# Side-chain changes in a minibinder against a Bacillales universal stress protein

Target, a universal stress protein from Bacillales: MFTNILVAVDGSETSQKAVEWAKQTHEALPEAKITFVHVFQPFVPVIAGYPAAVIPQPQDVLSPEETPSYQAWAQFEDKSRVAYRNILGGAAEEICNEAEAKECDLIVVGSVGHGLVSSVLLGSVSAKVLHHAKCSVLIVR

Starting minibinder, 63 residues: MHPPPGYVFSEDEKHLVIFLDEDPLVLFKIRNRREGERAVREFGAEPREGEYREEADEVFRHL

Co-folded model of the target and the binder:
């Protein structure tokens, strides 16, 4: 079964269902490692090709305890197999890059993010993760 | 009311979707059918392709 699982979280209702799945899985698979990842969207001003200082997004100034990745991680009493990460970048790209770098065998994403609920299966992030991931993907709806 | 998990293989057998009772689905990237059949057994999934064909086809279109 799965042994190295990345769970993408954005604080939405579907990402909370992904956290609930992760808690059940952590109990059911005693050797599984779970990493919760939150990706902040960057704002980079472009001035004639000269890189300006990156202007932090609101999430970039949050303490770790205020992020959805930390909040998911904090729910676990046994933290020996659970971690969290906060990454600046494009959501789907950084999710897939982190999964590859950590040699994850599963990526868990919510089907939609904030504000979008549909009988169609996928929002933009989940669709891009399905397209680009090199490992298996679990979609929580 | 709560059918057992279902599964659908892609035509090229590089992908497998397992549909779980409580809404989640899992897309597996597989090297061959044998690898997918192991996952099917581990999930206790049944060959119910007709019931999930439309949803599986939607997933496969994003690949």
């Amino acid at each position: 079964m799965f042994t190295n699982i990345l769970v993408a979280v954005d604080g939405s209702e579907t990402s909370q269902k992904a956290v609930e799945w992760a808690k059940q899985t952590h109990e059911a698979l005693p050797e599984a490692k779970i990493t919760f990842v939150h990706v902040f969207q960057p704002f980079v001003p472009v001035i004639a090709g000269y890189p300006a200082a990156v202007i932090p997004q609101p999430q970039d100034v949050l303490s770790p305890e205020e992020t959805p990745s930390y909040q998911a991680w904090a729910q676990f009493e046994d933290k020996s197999r659970v971690a969290y990460r906060n990454i600046l970048g494009g959501a789907a790209e950084e999710i897939c890059n982190e999964a590859e770098a950590k040699e994850c065998d599963l990526i868990v994403v919510g089907s939609v993010g904030h504000g979008l609920v549909s009988s169609v299966l996928l929002g933009s992030v989940s669709a891009k993760v399905l397209h680009h991931a090199k490992c298996s993907v679990l979609i929580v709806r | 009311m709560h059918p057992p998990p279902g599964y659908v293989f892609s035509e090229d057998e590089k992908h497998l979707v397992i549909f779980l009772d409580e809404d989640p689905l899992v897309l597996f990237k597989i090297r061959n059918r044998r690898e997918g059949e192991r996952a099917v057994r581990e999930f206790g999934a049944e060959p119910r392709e007709g019931e999930y064909r439309e949803e599986a086809d939607e997933v496969f279109r994003h690949l």

The site centres on the target's C-terminal strand. The binder's third strand pairs with it, Leu25 and Leu27 forming backbone hydrogen bonds to target Ile139 and Val137. Binder Pro24 and Val26 rest against target Leu138, while binder Phe28 and Phe43 meet target Phe2 and Met1, respectively. The binder's C-terminal end lies against target Leu122, Ala127, Leu130 and His131. All structures and binding effects described here come from computation, not measurement.

## Trial 1. Positions 55, 58 and 63

Arginine in place of Glu55, tryptophan in place of Glu58 and arginine in place of Leu63 likely make a looser binder than the starting design. No reliable bound structure emerges. Binder Leu63 originally contacts target Leu130, and Glu55 lies near target Arg141, so lost hydrophobic contact and charge repulsion are both plausible causes. The starting design remains the current lead.

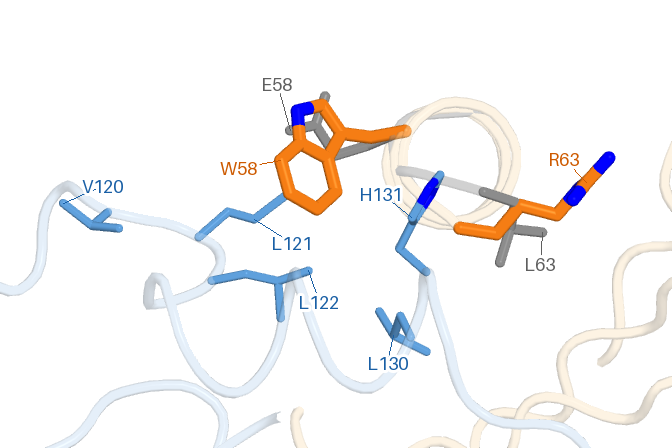
Arginine in place of Leu63 and tryptophan in place of Glu58, with old side chains gray, new ones orange, and target Val120, Leu121, Leu122, Leu130 and His131 blue. Each close-up shows one of several predicted models, with close polar atoms joined by dashes; only those that persist from model to model count as bonds in the text.

## Trial 2. Positions 25, 43 and 63

Introduced together, valine in place of Leu25, valine in place of Phe43 and tyrosine in place of Leu63 compromise predicted affinity. The original side chains contact target Ile139, Met1 and Leu130, respectively. The shorter valines may fail to reach their partners, but the variant's placement is uncertain and no single mutation can be blamed. None is kept.

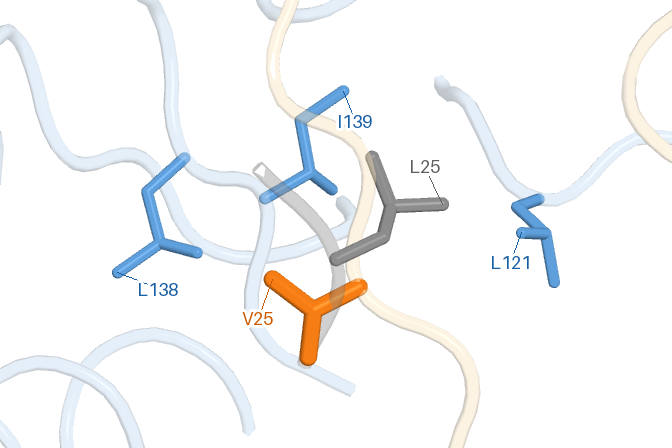
Valine in place of Leu25, near target Leu121, Leu138 and Ile139.

## Trial 3. Position 26

Here isoleucine in place of Val26 is examined. Predicted binding is enhanced by it. Valine contacts target Leu138, whereas isoleucine reaches both Leu138 and Phe2. The extra carbon appears to fill out this hydrophobic patch while preserving the beta-branching that suits a strand. This variant becomes the current lead.

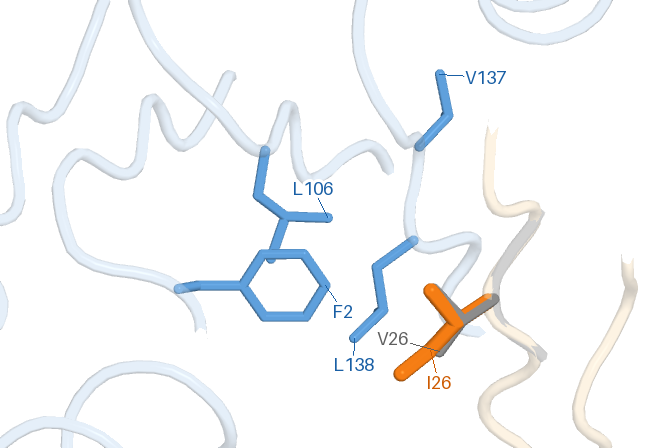
Isoleucine in place of Val26, with target Phe2, Leu106, Val137 and Leu138.

## Trial 4. Position 27

With lysine in place of Leu27, computed binding is much weaker. Leucine lies against target Leu130 and pairs its backbone with target Val137, but the lysine variant cannot be placed with confidence. A positive charge may be poorly accommodated at this point in the paired strands. Leu27 is retained.

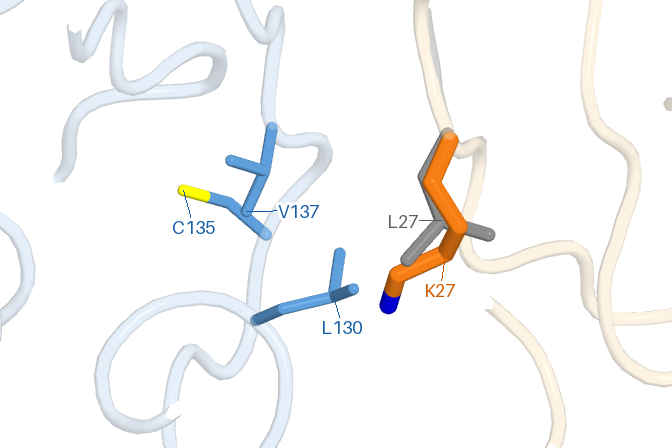
Lysine in place of Leu27, with target Leu130, Cys135 and Val137.

## Trial 5. Position 62

The variant with threonine in place of His62 is predicted to bind the target worse. In the current lead, the histidine sits against target Leu122 and Ala127 from the end of the second helix. Threonine is shorter and less favorable in helices, which may explain the loss, although there is no dependable complex to inspect. His62 stays.

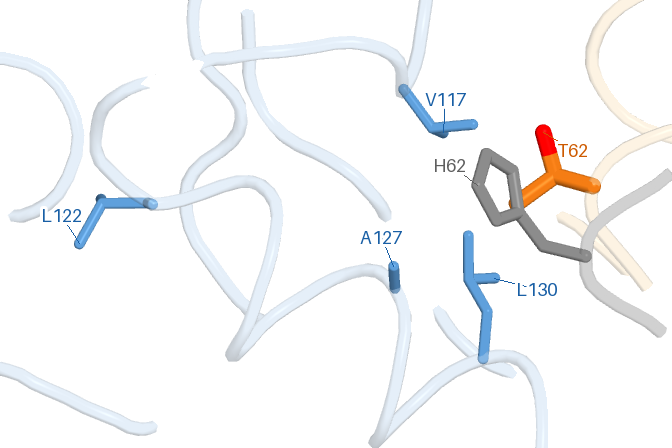
Threonine in place of His62, with target Val117, Leu122, Ala127 and Leu130.

## Trial 6. Position 24

The model suggests that valine in place of Pro24 leaves affinity far higher than before. Proline, early in the third strand, only grazes the target's last residues, whereas valine settles against target Leu138. Nearby, binder Asp23 now bonds backbone to backbone with target Arg141, and binder Glu22 gains a backbone hydrogen bond to it, although Asp23 and Leu25 no longer pack against that arginine.

Proline lacks an amide hydrogen and restricts the backbone, so a strand-favoring valine probably lets the pairing extend. The variant becomes the current lead.

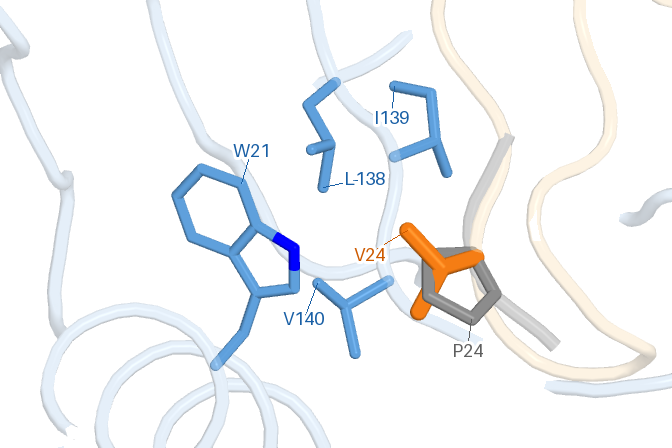
Valine in place of Pro24, with target Trp21, Leu138, Ile139 and Val140.

## Trial 7. Position 26

Tyrosine in place of Ile26 likely makes a much looser binder than the current lead. Isoleucine fits against target Phe2 and Leu138, while tyrosine yields no trustworthy binding arrangement. A space that accepts valine and prefers isoleucine is probably too small for a hydroxyl-bearing aromatic ring. Ile26 is kept.

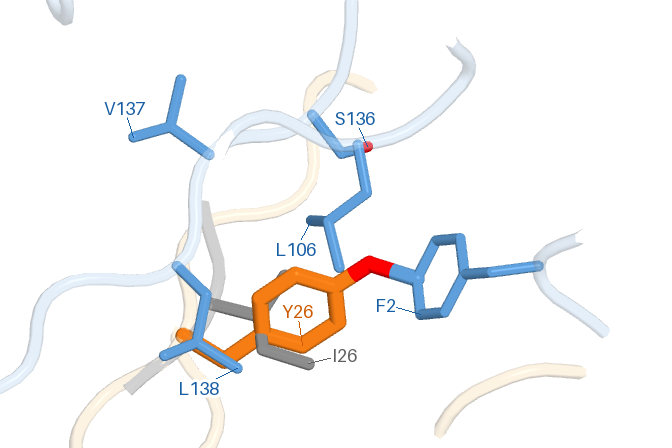
Tyrosine in place of Ile26, with target Phe2, Leu106, Ser136 and Leu138.

## Trial 8. Positions 22 and 28

Introduced into the binder, isoleucine in place of Glu22 and isoleucine in place of Phe28 give a reduced predicted affinity. Loop residue 22 loses its hydrogen bond to target Arg141, and strand residue 28 leaves target Phe2, merely brushing Ser136. Binder Lys29 also loses its bond to the backbone of target Leu130. Either mutation could be responsible, and both are dropped.

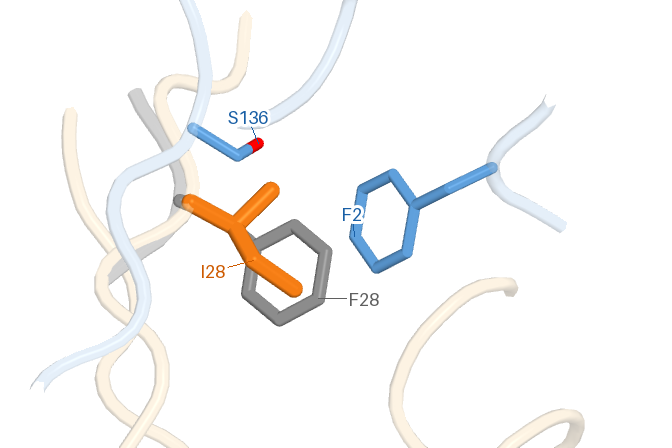
Isoleucine in place of Phe28, with target Phe2 and Ser136.

## Trial 9. Position 28

Here threonine in place of Phe28 is examined. Modelled binding is greatly diminished. Threonine trades the aromatic contact with target Phe2 for a hydrogen bond to target Ser136. The bond from binder Lys29 to target Leu130 disappears, as does the salt bridge from binder Glu55 to target Arg141. The new polar contact apparently cannot repay these losses, and Phe28 stays.

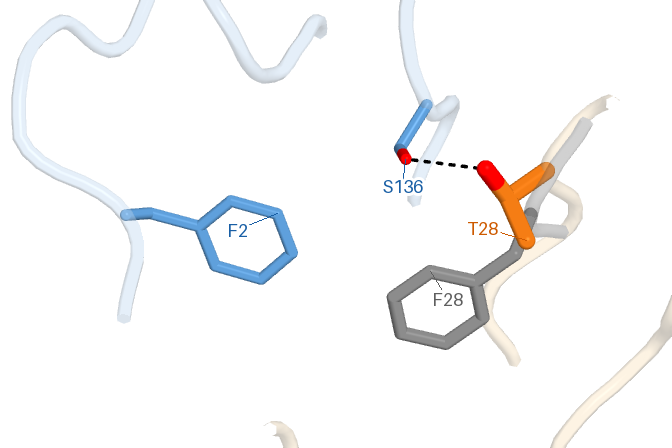
Threonine in place of Phe28, with target Phe2 and Ser136.

## Trial 10. Position 27

With glutamine in place of Leu27, expected binding is about the same. Glutamine preserves both the contact with target Leu130 and the backbone bond to target Val137, suggesting that its methylene groups can stand in for leucine. Binder Lys29, Glu55 and His62 gain contacts with target Cys135, Leu121 and Leu130, respectively, without net benefit. The current lead is unchanged.

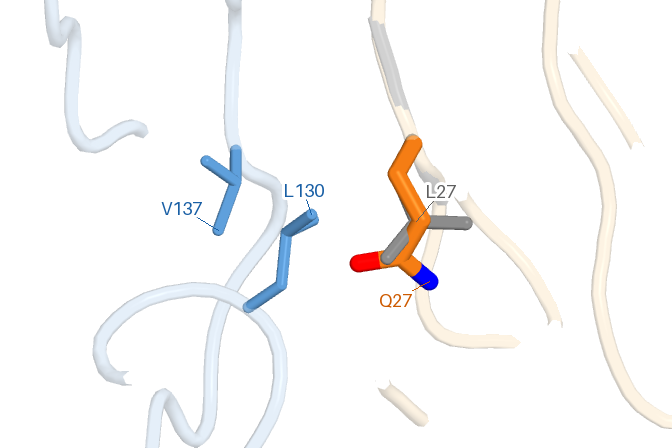
Glutamine in place of Leu27, with target Leu130 and Val137.

## Trial 11. Positions 23 and 28

The variant with glycine in place of Asp23 and tryptophan in place of Phe28 is predicted to bind far worse. Glycine loses the backbone pairing with target Arg141, and tryptophan leaves target Phe2 for Lys134, Cys135 and Ser136. The binder shifts, so that its Val24 pairs with target Ile139 instead of Leu25 doing so, and its Glu22 takes over the pairing with Arg141. Loop flexibility, ring bulk or both may drive this slip in register. Neither mutation is kept.

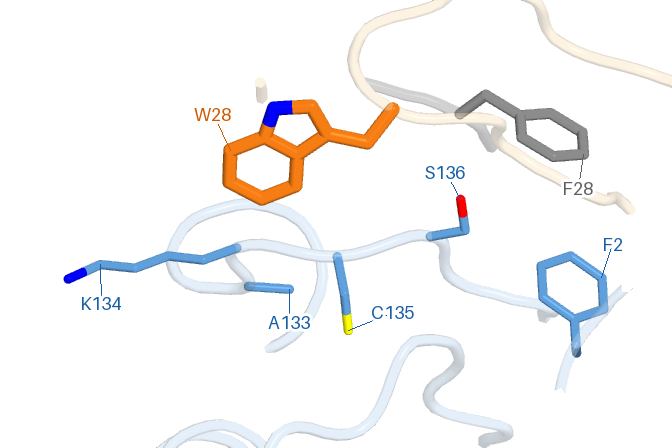
Tryptophan in place of Phe28, with target Phe2, Lys134, Cys135 and Ser136.

## Trial 12. Positions 21 and 55

The model suggests that lysine in place of Asp21 and asparagine in place of Glu55 leave affinity lower than before. Neutral asparagine gives up the salt bridge to target Arg141, and residue 21 exchanges a glancing contact with Arg141 for one with target Gln24. Binder Asp23 gains contact with Arg141, but removing acidic groups near this arginine may cost more. The individual effects are unresolved, and both mutations are discarded.

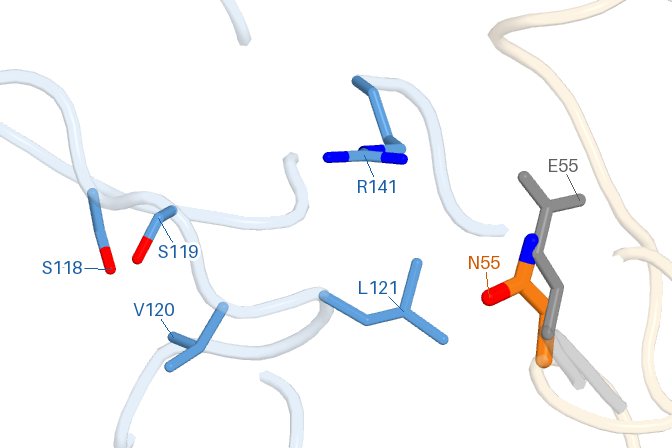
Asparagine in place of Glu55, with target Val120, Leu121 and Arg141.

## Trial 13. Positions 40 and 55

Isoleucine in place of Val40 and aspartate in place of Glu55 likely make a tighter binder. Aspartate keeps the salt bridge to target Arg141 and adds contact with target Leu121, although binder Glu22 loses its bond to Arg141. Residue 40, in the first helix, has no persistent target contact in either form and might act through the binder's own packing. The gain cannot be assigned to either mutation alone, and both enter the current lead.

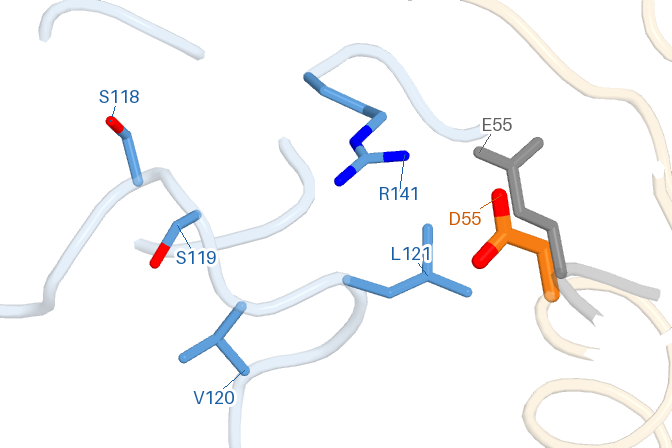
Aspartate in place of Glu55, with target Val120, Leu121 and Arg141.

## Trial 14. Position 52

Introduced into the binder, leucine in place of Tyr52 gives a computed affinity that is essentially conserved. Neither side chain at this second-helix position consistently touches the target. Binder Asp55 loses its contacts with target Leu121 and Arg141, and binder Val59 its contact with target Leu130, so the contacts do not explain the neutral result. Tyr52 is retained.

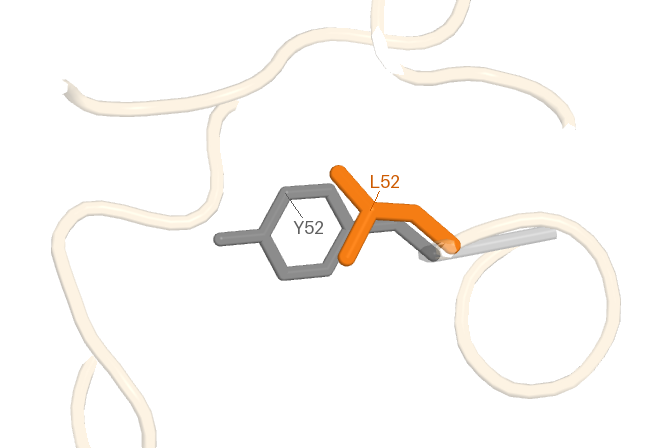
Leucine in place of Tyr52, with no target residue near enough to be shown.

## Trial 15. Position 25

Here valine in place of Leu25 is examined alone. Predicted binding is diminished by it. The backbone bond to target Ile139 survives, but side-chain contact with that residue is lost, as is the contact between binder Asp55 and target Leu121. Leucine's longer reach seems to matter, and its loss may also have contributed in trial 2. Leu25 stays.

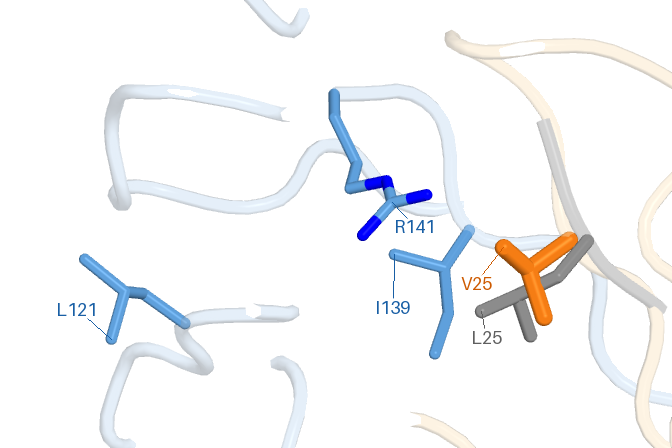
Valine in place of Leu25, with target Leu121, Ile139 and Arg141.

## Trial 16. Positions 27, 39 and 50

With glutamate in place of Leu27, isoleucine in place of Ala39 and aspartate in place of Gly50, modelled binding is stronger. Glutamate maintains the contacts with target Leu130 and Val137, while helical positions 39 and 50 make no lasting target contact before or after. Binder Lys29 moves its hydrogen bonding from the backbone of target Leu130 and Ala133 to that of Cys135, and now lies along Lys134 and Cys135.

Position 27 thus appears to accept a negative charge more readily than a positive one, though the benefit could come from the helices. All three mutations are carried forward.

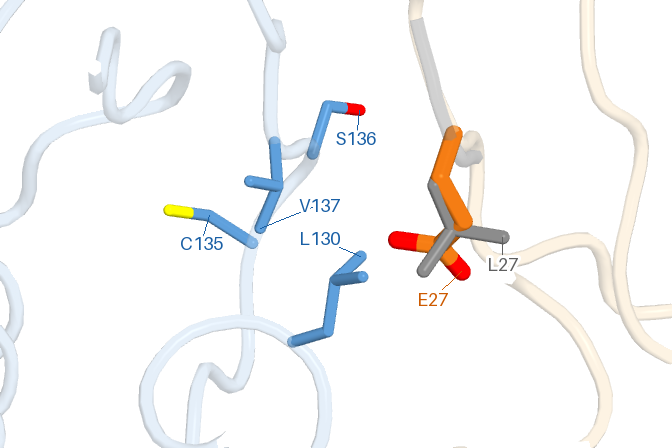
Glutamate in place of Leu27, with target Leu130, Cys135, Ser136 and Val137.

## Trial 17. Position 28

The variant with lysine in place of Phe28 is expected to bind the target worse. Like threonine, lysine hydrogen-bonds to target Ser136 and abandons Phe2. Binder Leu63 gains a backbone bond to target His131, but binder Lys29 and Glu42 lose packing against target Cys135 and Met1, respectively. The missing aromatic contact is again the probable cause, and Phe28 is kept.

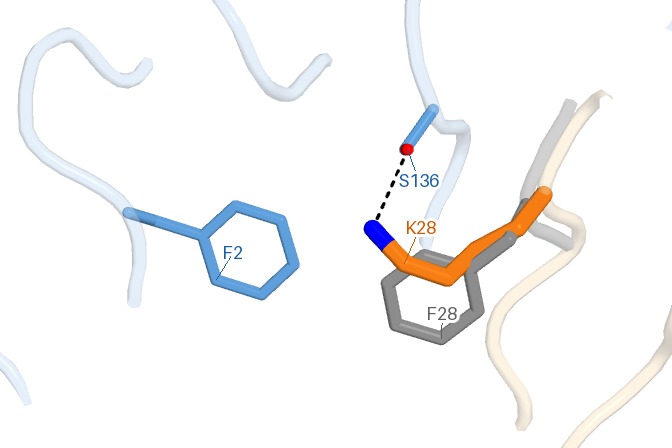
Lysine in place of Phe28, with target Phe2 and Ser136.

## The resulting design and the target's preferences

The best design overall, from trial 16: MHPPPGYVFSEDEKHLVIFLDEDVLIEFKIRNRREGERIIREFGAEPREDEYREDADEVFRHL

It carries Val24, Ile26, Glu27, Ile39, Ile40, Asp50 and Asp55. It is predicted to bind far better than the starting design, through a confidently modelled interface.

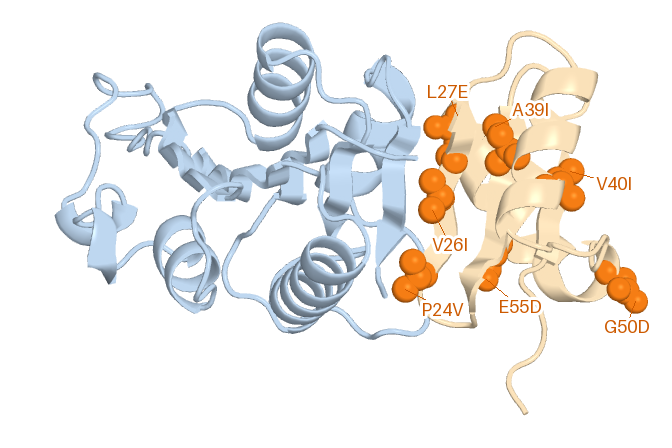
The whole final complex, with the target pale blue, the binder pale orange, and side chains that differ from the start as orange spheres.

The predictions favor a binder strand held in register with the target's C-terminus, with binder positions 23, 25 and 27 bonded to the backbone of target Arg141, Ile139 and Val137. The best-supported side chains are valine at 24 against target Leu138, leucine at 25 against Ile139, isoleucine at 26 against Phe2 and Leu138, and phenylalanine at 28 against Phe2. Position 27 can meet target Leu130 with leucine, glutamine or glutamate. On the second helix, the predictions favor histidine at 62 and, more tentatively, an acidic residue at 55 near target Arg141, since that position changes only alongside others and its salt bridge can be lost without evident cost.

They disfavor proline at 24, shortening at 25 or 62, a bulky ring at 26, lysine at 27, and replacements at 28 that surrender target Phe2, even in exchange for a hydrogen bond.